# Editing a minibinder against a MoaD/ThiS family protein

The target is a bacterial MoaD/ThiS family protein.

Target sequence: MKVKINYQEREFPPGTTLAQVADGVRASQQDDPVVQSLVAKTGKDHLIFSLNGRVVPPEKWSLIELQEGDDVRWFHPYAGG

Starting binder: QSEKEFRRLFRRLFLLFYSLNKDKSPEEAERIVAKHFVRFYNHLKRNGLSEEDIIEAFEILLKMAQ

In silico complex, binder last:
């Protein structure tokens, strides 16, 4: 199925959850020194996800299966600097 | 109303991100943190999030920081 991740079309197997997308984003950010500091100090990477214009709390990510045409966006509050 | 909620959330998140800037003066750290949260708010708004969802995003960040 095809979805958008931060304005870029991506294809995923049926049954892919928002939590699995979050794992991929987390892996792509693991070399960022700010993210490393956040994880070291808080145990969390502070990623925020929205699905179709609505914020999704982290405890619900594994409960949400992506559908064709979904618009997923992720945000990091302390990027750069 | 929504400005008051953002001020409240900003003060609570400030301590977390201030600790990430401990190598800087208190004034510089405060300016950096304020700049990042204003930037984050505007970024979320530009991405089409409502005020309610932006507030929820900030509350999620506070929960993560606990």

Every structure and binding outcome here comes from computation rather than experiment.

## Round 1: Phe17→Val/Ile32→Phe

In the binder, Phe17 on helix 1 rests against target Tyr78, while Ile32 on helix 2 has no lasting target contact. Does Phe17→Val/Ile32→Phe affect binding?

Prediction: It doesn't appear to, so the starting design remains the parent. Val17 only grazes Tyr78, and Phe32 stays out of the interface, suggesting that the ring at position 17 is dispensable here.

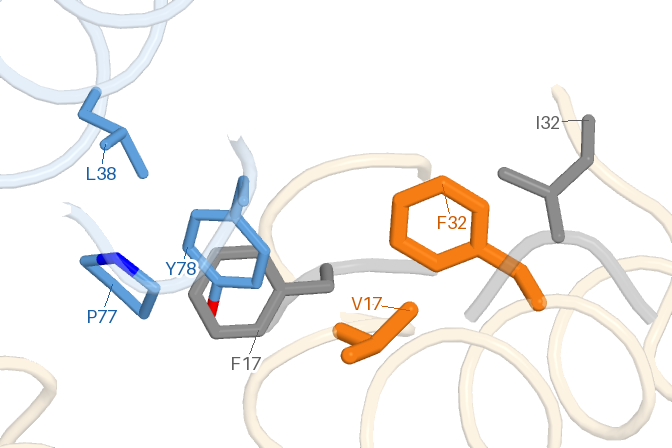
Phe17→Val/Ile32→Phe, with old side chains gray, new ones orange, and target Leu38, Pro77 and Tyr78 blue. Throughout, dashed lines are the polar contacts of just the one model drawn; only those that persist from model to model count as bonds in the text.

## Round 2: Leu16→Val/Phe17→Leu

Binder Leu16 touches target Thr42, and its neighbor Phe17 meets target Tyr78. Is binding gained or reduced with Leu16→Val/Phe17→Leu?

Prediction: Neither; it is about the same, and the parent stays. Leu17 still reaches Tyr78, but Val16 loses Thr42 and binder Leu20 leaves target Leu38. Helix 1 seems to tolerate some hydrophobic trimming.

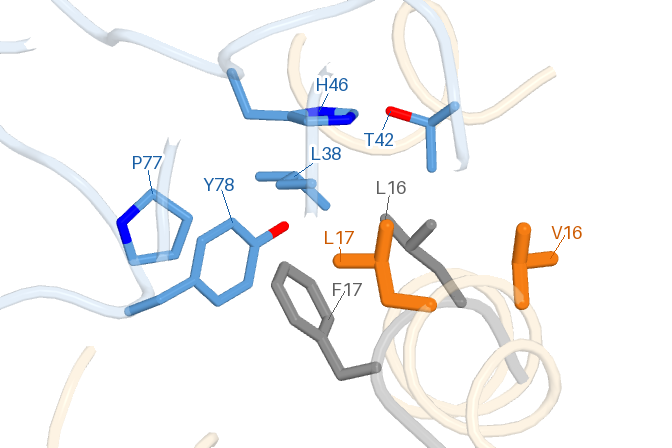
Leu16→Val/Phe17→Leu with target Leu38, Thr42, His46, Pro77 and Tyr78.

## Round 3: Asn47→Leu/Asp53→Trp

On binder helix 2, Asn47 hydrogen-bonds to target Tyr7 and Arg73 and touches Phe75. On helix 3, Asp53 forms a salt bridge with target Arg54 and a hydrogen bond to the Val55 backbone. Should Asn47→Leu/Asp53→Trp go into affinity maturation?

Prediction: No; it seems to undermine binding severely. The binder has no reliable placement, perhaps because the hydrophobic replacements cannot reproduce those polar links. Either edit could be responsible.

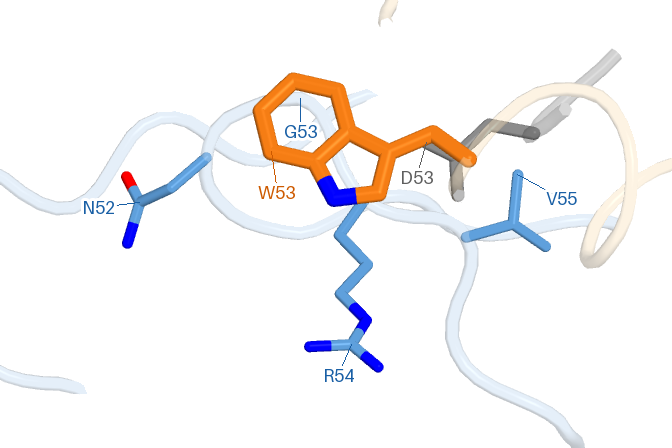
Asp53→Trp with target Asn52, Gly53, Arg54 and Val55.

## Round 4: Asp53→Gln

Binder Asp53 pairs its charge with target Arg54 and bonds to the Val55 backbone. Does the Asp53→Gln variant bind more tightly than the parent?

Prediction: Yes, it is modelled to bind more tightly and becomes the parent. Gln53 gives up the salt bridge but still lies against Arg54 and bonds to Val55. Binder Met64 also gains a backbone hydrogen bond with target Lys44 and contact with Pro58, while binder Glu56 leaves Val55. The longer, neutral side chain may let helix 3 settle better.

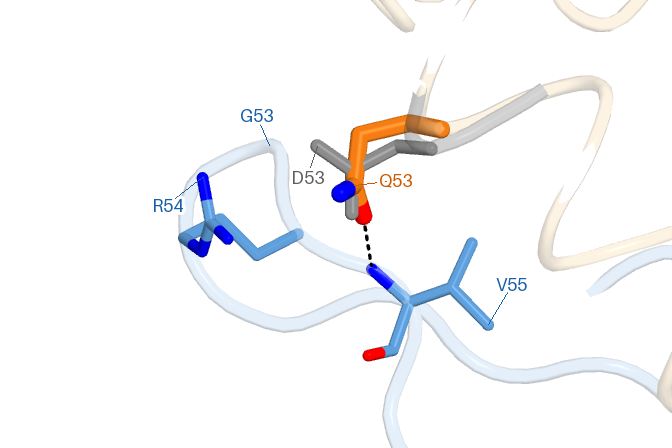
Asp53→Gln with target Gly53, Arg54 and Val55.

## Round 5: Gln53→Thr

Binder Gln53 lies against target Arg54 and bonds to the Val55 backbone. Should Gln53→Thr be considered a gain-of-binding edit?

Prediction: No, it loses binding by a wide margin, and no dependable complex emerges. Threonine is polar, but probably too short and branched to make the same bond.

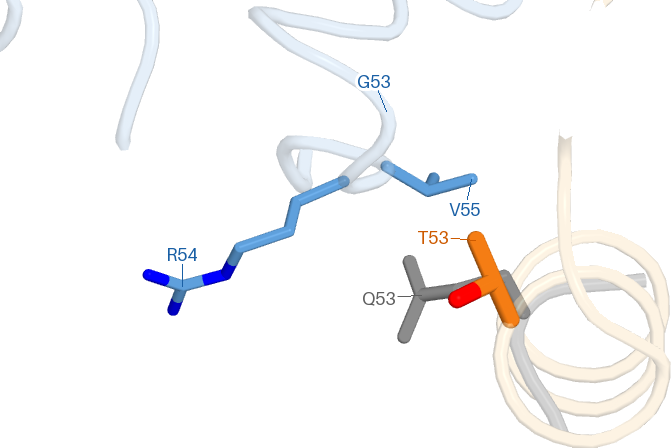
Gln53→Thr with target Gly53, Arg54 and Val55.

## Round 6: Met64→Glu

Near the end of helix 3, binder Met64 touches target His46, Ile48 and Pro58 and makes a backbone hydrogen bond with Lys44. Does Met64→Glu affect binding?

Prediction: It seems to: computed binding improves, and this becomes the parent. Glu64 sits against Lys44 and His46 and hydrogen-bonds to the histidine. A carboxylate plausibly suits this patch, which offers a hydrogen-bond donor and a nearby positive charge.

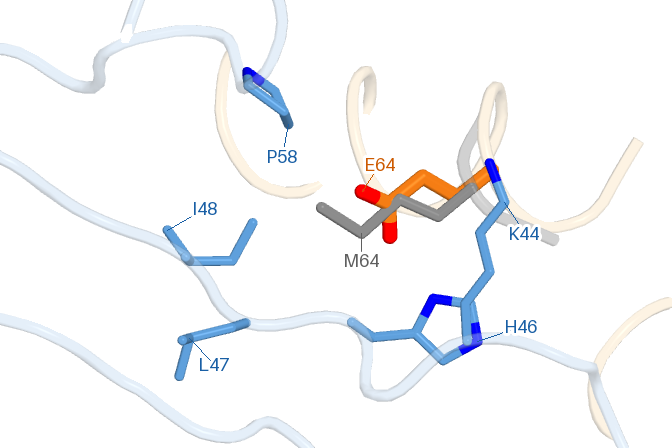
Met64→Glu with target Lys44, His46, Ile48 and Pro58.

## Round 7: Gln53→Thr

With Glu64 in place, binder Gln53 still meets target Arg54 and the Val55 backbone. Is binding gained or reduced with Gln53→Thr in this parent?

Prediction: Reduced, and greatly. Again the binder cannot be placed with confidence, so Glu64 apparently does not compensate for threonine here.

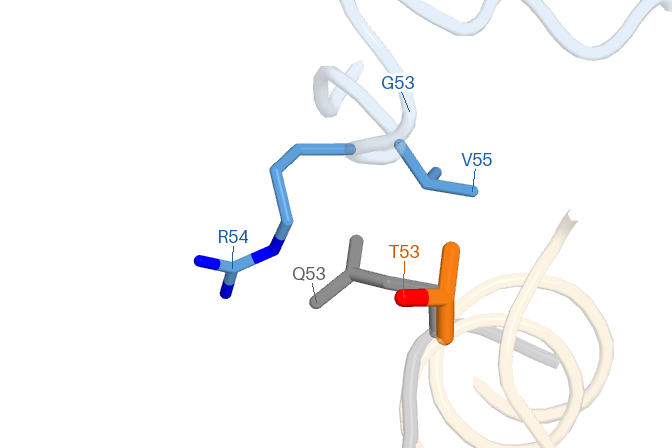
Gln53→Thr beside target Gly53, Arg54 and Val55.

## Round 8: Asn21→Thr/His36→Arg

Binder Asn21, in a loop, has no stable target contact, and His36 on helix 2 only brushes target Pro77 and Tyr78. Should Asn21→Thr/His36→Arg go into affinity maturation?

Prediction: Yes; it seems to boost binding greatly, and both edits join the parent. Arg36 rests on Tyr78, while Thr21 skims target Lys41. Binder Leu20 shifts from Lys41 to Pro77, and binder His43 leaves target Phe75. Arginine's reach and flat, charged tip may suit the tyrosine ring, but neither edit can be credited alone.

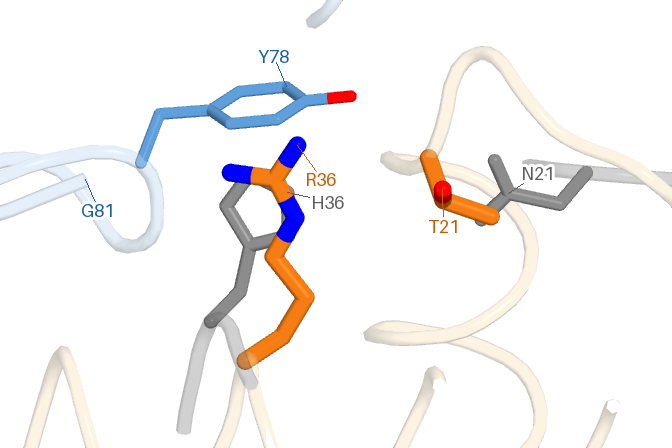
Asn21→Thr/His36→Arg with target Tyr78 and Gly81.

## Round 9: His43→Lys

Binder His43, on helix 2, now lies against target loop residues Ala79 and Gly80. Does the His43→Lys variant bind more tightly than the parent?

Prediction: No; modelled binding is weaker, and His43 stays. Lys43 touches target Phe75 instead. A compact ring may fit against those small loop residues better than a flexible, charged chain.

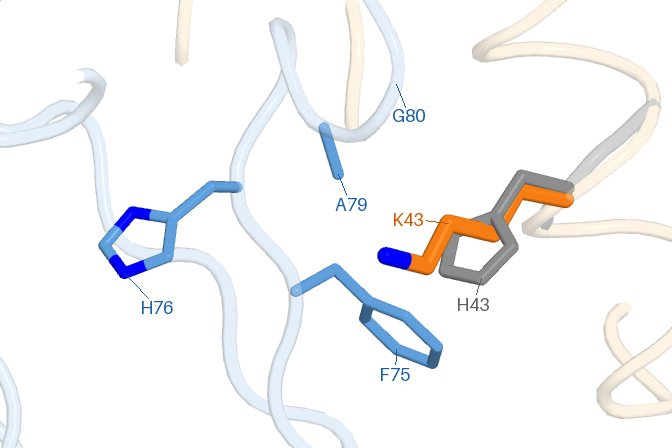
His43→Lys with target Phe75, His76, Ala79 and Gly80.

## Round 10: Lys22→Trp/Asn47→Trp

Binder loop residue Lys22 grazes target Tyr78, while binder Asn47 bonds to target Tyr7 and Arg73. Should Lys22→Trp/Asn47→Trp be considered a gain-of-binding variant?

Prediction: No, it loses binding heavily and gives no trustworthy pose. Tryptophan may be too bulky for the site Asn47 occupies, although the edit at 22 could contribute.

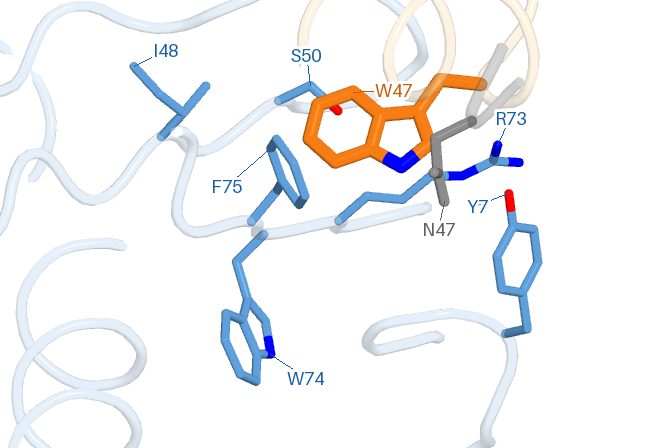
Asn47→Trp with target Tyr7, Ile48, Ser50, Arg73 and Phe75.

## Round 11: Phe17→Val/Glu64→Tyr

Binder Phe17 now just brushes target Pro77, and binder Glu64 hydrogen-bonds with target Lys44 and His46. Does Phe17→Val/Glu64→Tyr affect binding?

Prediction: It seems to: computed binding weakens sharply, and the binder's position becomes uncertain. Val17 is tolerated in round 1, so the aromatic ring at 64 is the likelier cause, though this pair cannot prove it.

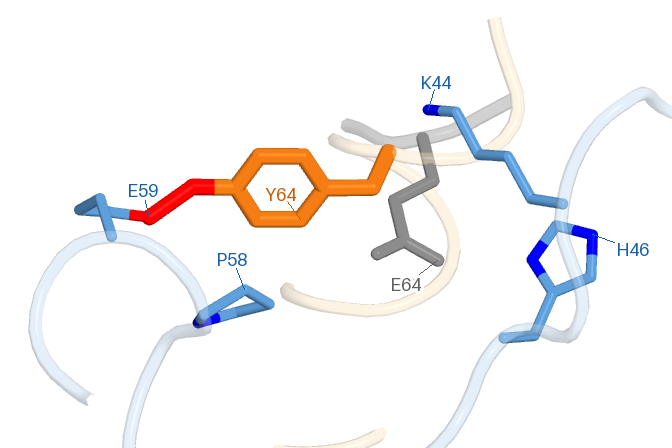
Glu64→Tyr with target Lys44, His46, Pro58 and Glu59.

## Round 12: Thr21→Glu/Glu64→Leu

Binder Thr21 skims target Lys41, while binder Glu64 engages target Lys44 and His46. Is binding gained or reduced with Thr21→Glu/Glu64→Leu?

Prediction: Reduced, by a large margin. Leu64 touches the same residues but makes neither hydrogen bond, and binder Leu16 loses target Thr42 and His46. New hydrogen bonds from binder Glu21 and Arg36 to target Tyr78 apparently cannot offset these losses.

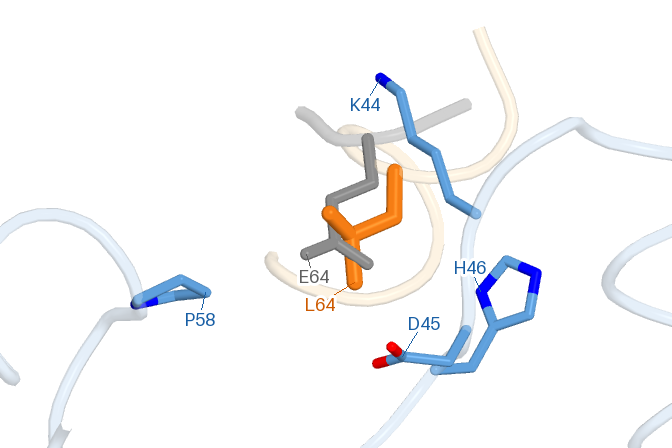
Glu64→Leu with target Lys44, Asp45, His46 and Pro58.

## Round 13: Gln53→Tyr

Binder Gln53 leans on target Arg54 and bonds to the Val55 backbone. Should Gln53→Tyr go into affinity maturation?

Prediction: No; it seems to undermine binding badly. Tyr53 still touches Arg54 but lacks the Val55 bond, and binder Leu49 loses target Gly53. This suggests that covering Arg54 is insufficient without a polar group positioned to meet the backbone.

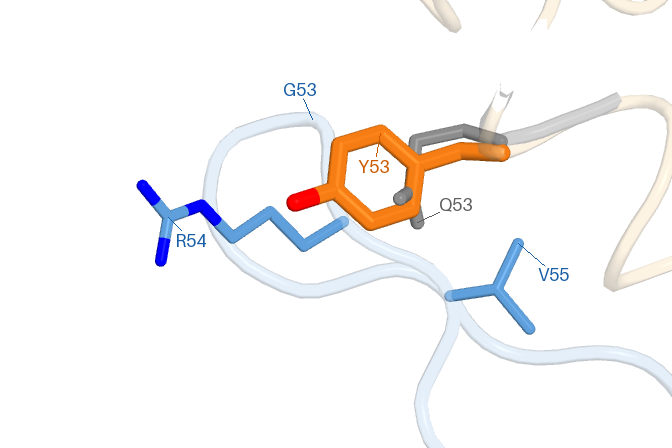
Gln53→Tyr with target Gly53, Arg54 and Val55.

## Round 14: Asn47→Met

Binder Asn47 hydrogen-bonds to target Tyr7, makes a backbone hydrogen bond with Arg73 and touches Phe75. Does the Asn47→Met variant bind more tightly than the parent?

Prediction: No; expected binding is far weaker. Met47 touches all three and keeps the Arg73 bond, but the Tyr7 bond disappears, and binder Leu20, Leu49 and Ile60 shed contacts. A small amide probably satisfies Tyr7 while letting the surrounding interface close.

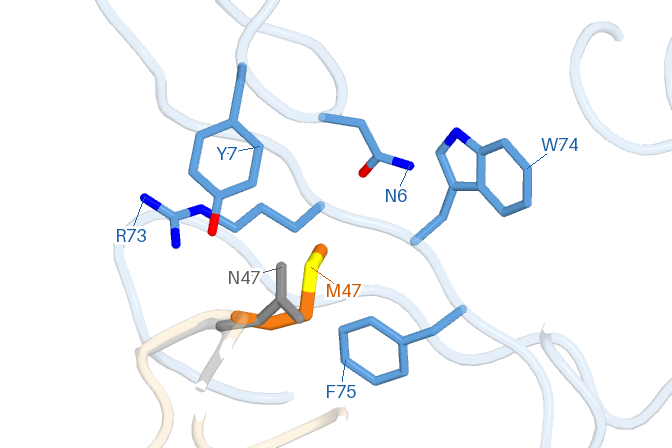
Asn47→Met with target Tyr7, Arg73 and Phe75.

## Round 15: Leu16→Glu/Gln53→Leu

Binder Leu16 rests against target Thr42 and His46, and binder Gln53 meets target Arg54 and Val55. Should Leu16→Glu/Gln53→Leu be considered a gain-of-binding variant?

Prediction: No, it suffers a large loss, with no reliable arrangement on the target. Leucine's side chain cannot hydrogen-bond to Val55, and Glu16 puts a charge where a hydrophobic contact was. Either may matter.

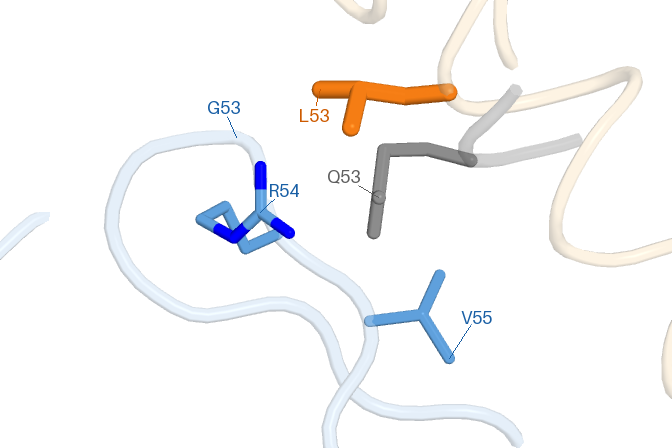
Gln53→Leu, laid onto the earlier design's pose, with target Gly53, Arg54 and Val55.

## Round 16: Leu44→Met/Glu64→Thr

Binder Leu44, on helix 2, touches target Phe75, while binder Glu64 lies against and bonds with target Lys44 and His46. Does Leu44→Met/Glu64→Thr affect binding?

Prediction: It seems to: modelled binding weakens greatly. Met44 keeps Phe75, and Thr64 still bonds to His46, but it loses Lys44 and its snug fit against the histidine. Binder Leu16 also disengages. Glutamate's length and charge may matter beyond the His46 bond, though Met44 could share the blame.

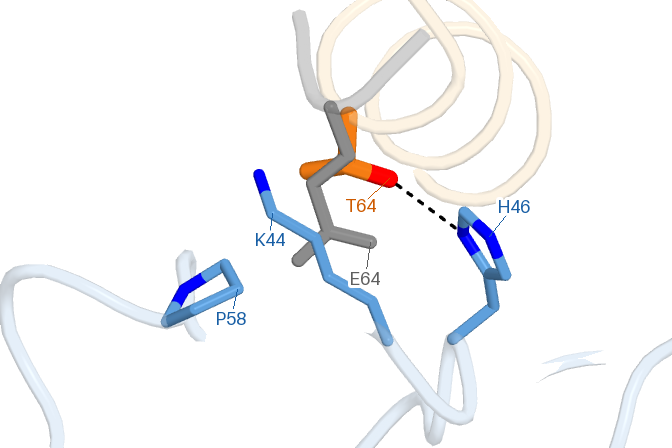
Glu64→Thr with target Lys44, His46 and Pro58.

## The final design and what this target wants

The best design carries Asn21→Thr/His36→Arg/Asp53→Gln/Met64→Glu and is predicted to bind far better than the start, through a confidently modelled interface.

Final binder: QSEKEFRRLFRRLFLLFYSLTKDKSPEEAERIVAKRFVRFYNHLKRNGLSEEQIIEAFEILLKEAQ

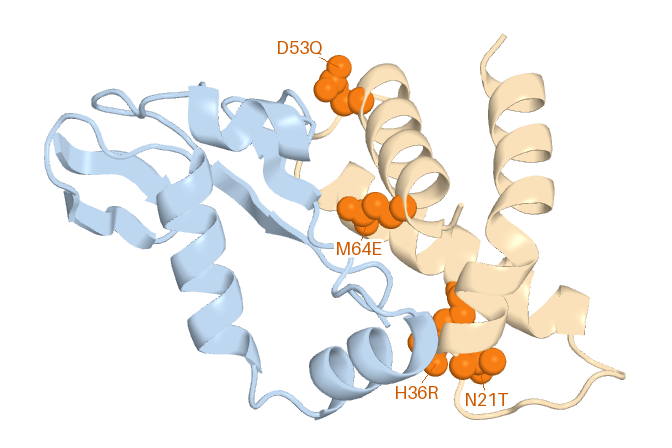
The final complex, with the target pale blue, the binder pale orange and side chains that differ from the start as orange spheres.

The predictions favor precisely placed polar side chains at three binder positions: a small amide at 47 for target Tyr7 and Arg73, glutamine at 53 for the target's Val55 backbone, and glutamate at 64 for target Lys44 and His46. They also favor binder His43 against target Ala79 and Gly80, and binder Arg36, introduced together with Thr21, against target Tyr78.

These surround hydrophobic contacts, with binder Phe40 and Leu44 on target Phe75, binder Ile60 and Leu61 on target Ile48, and binder Leu20 on target Leu38, Pro77 and Tyr78. Their role is inferred from the structures, since no round changes one alone.

The predictions disfavor threonine or tyrosine at 53, methionine at 47 and lysine at 43. Paired edits also caution against other hydrophobic residues at 47 and 53, and against replacing Glu64. At these polar sites, the target appears to want both the matching chemical group and the reach to place it.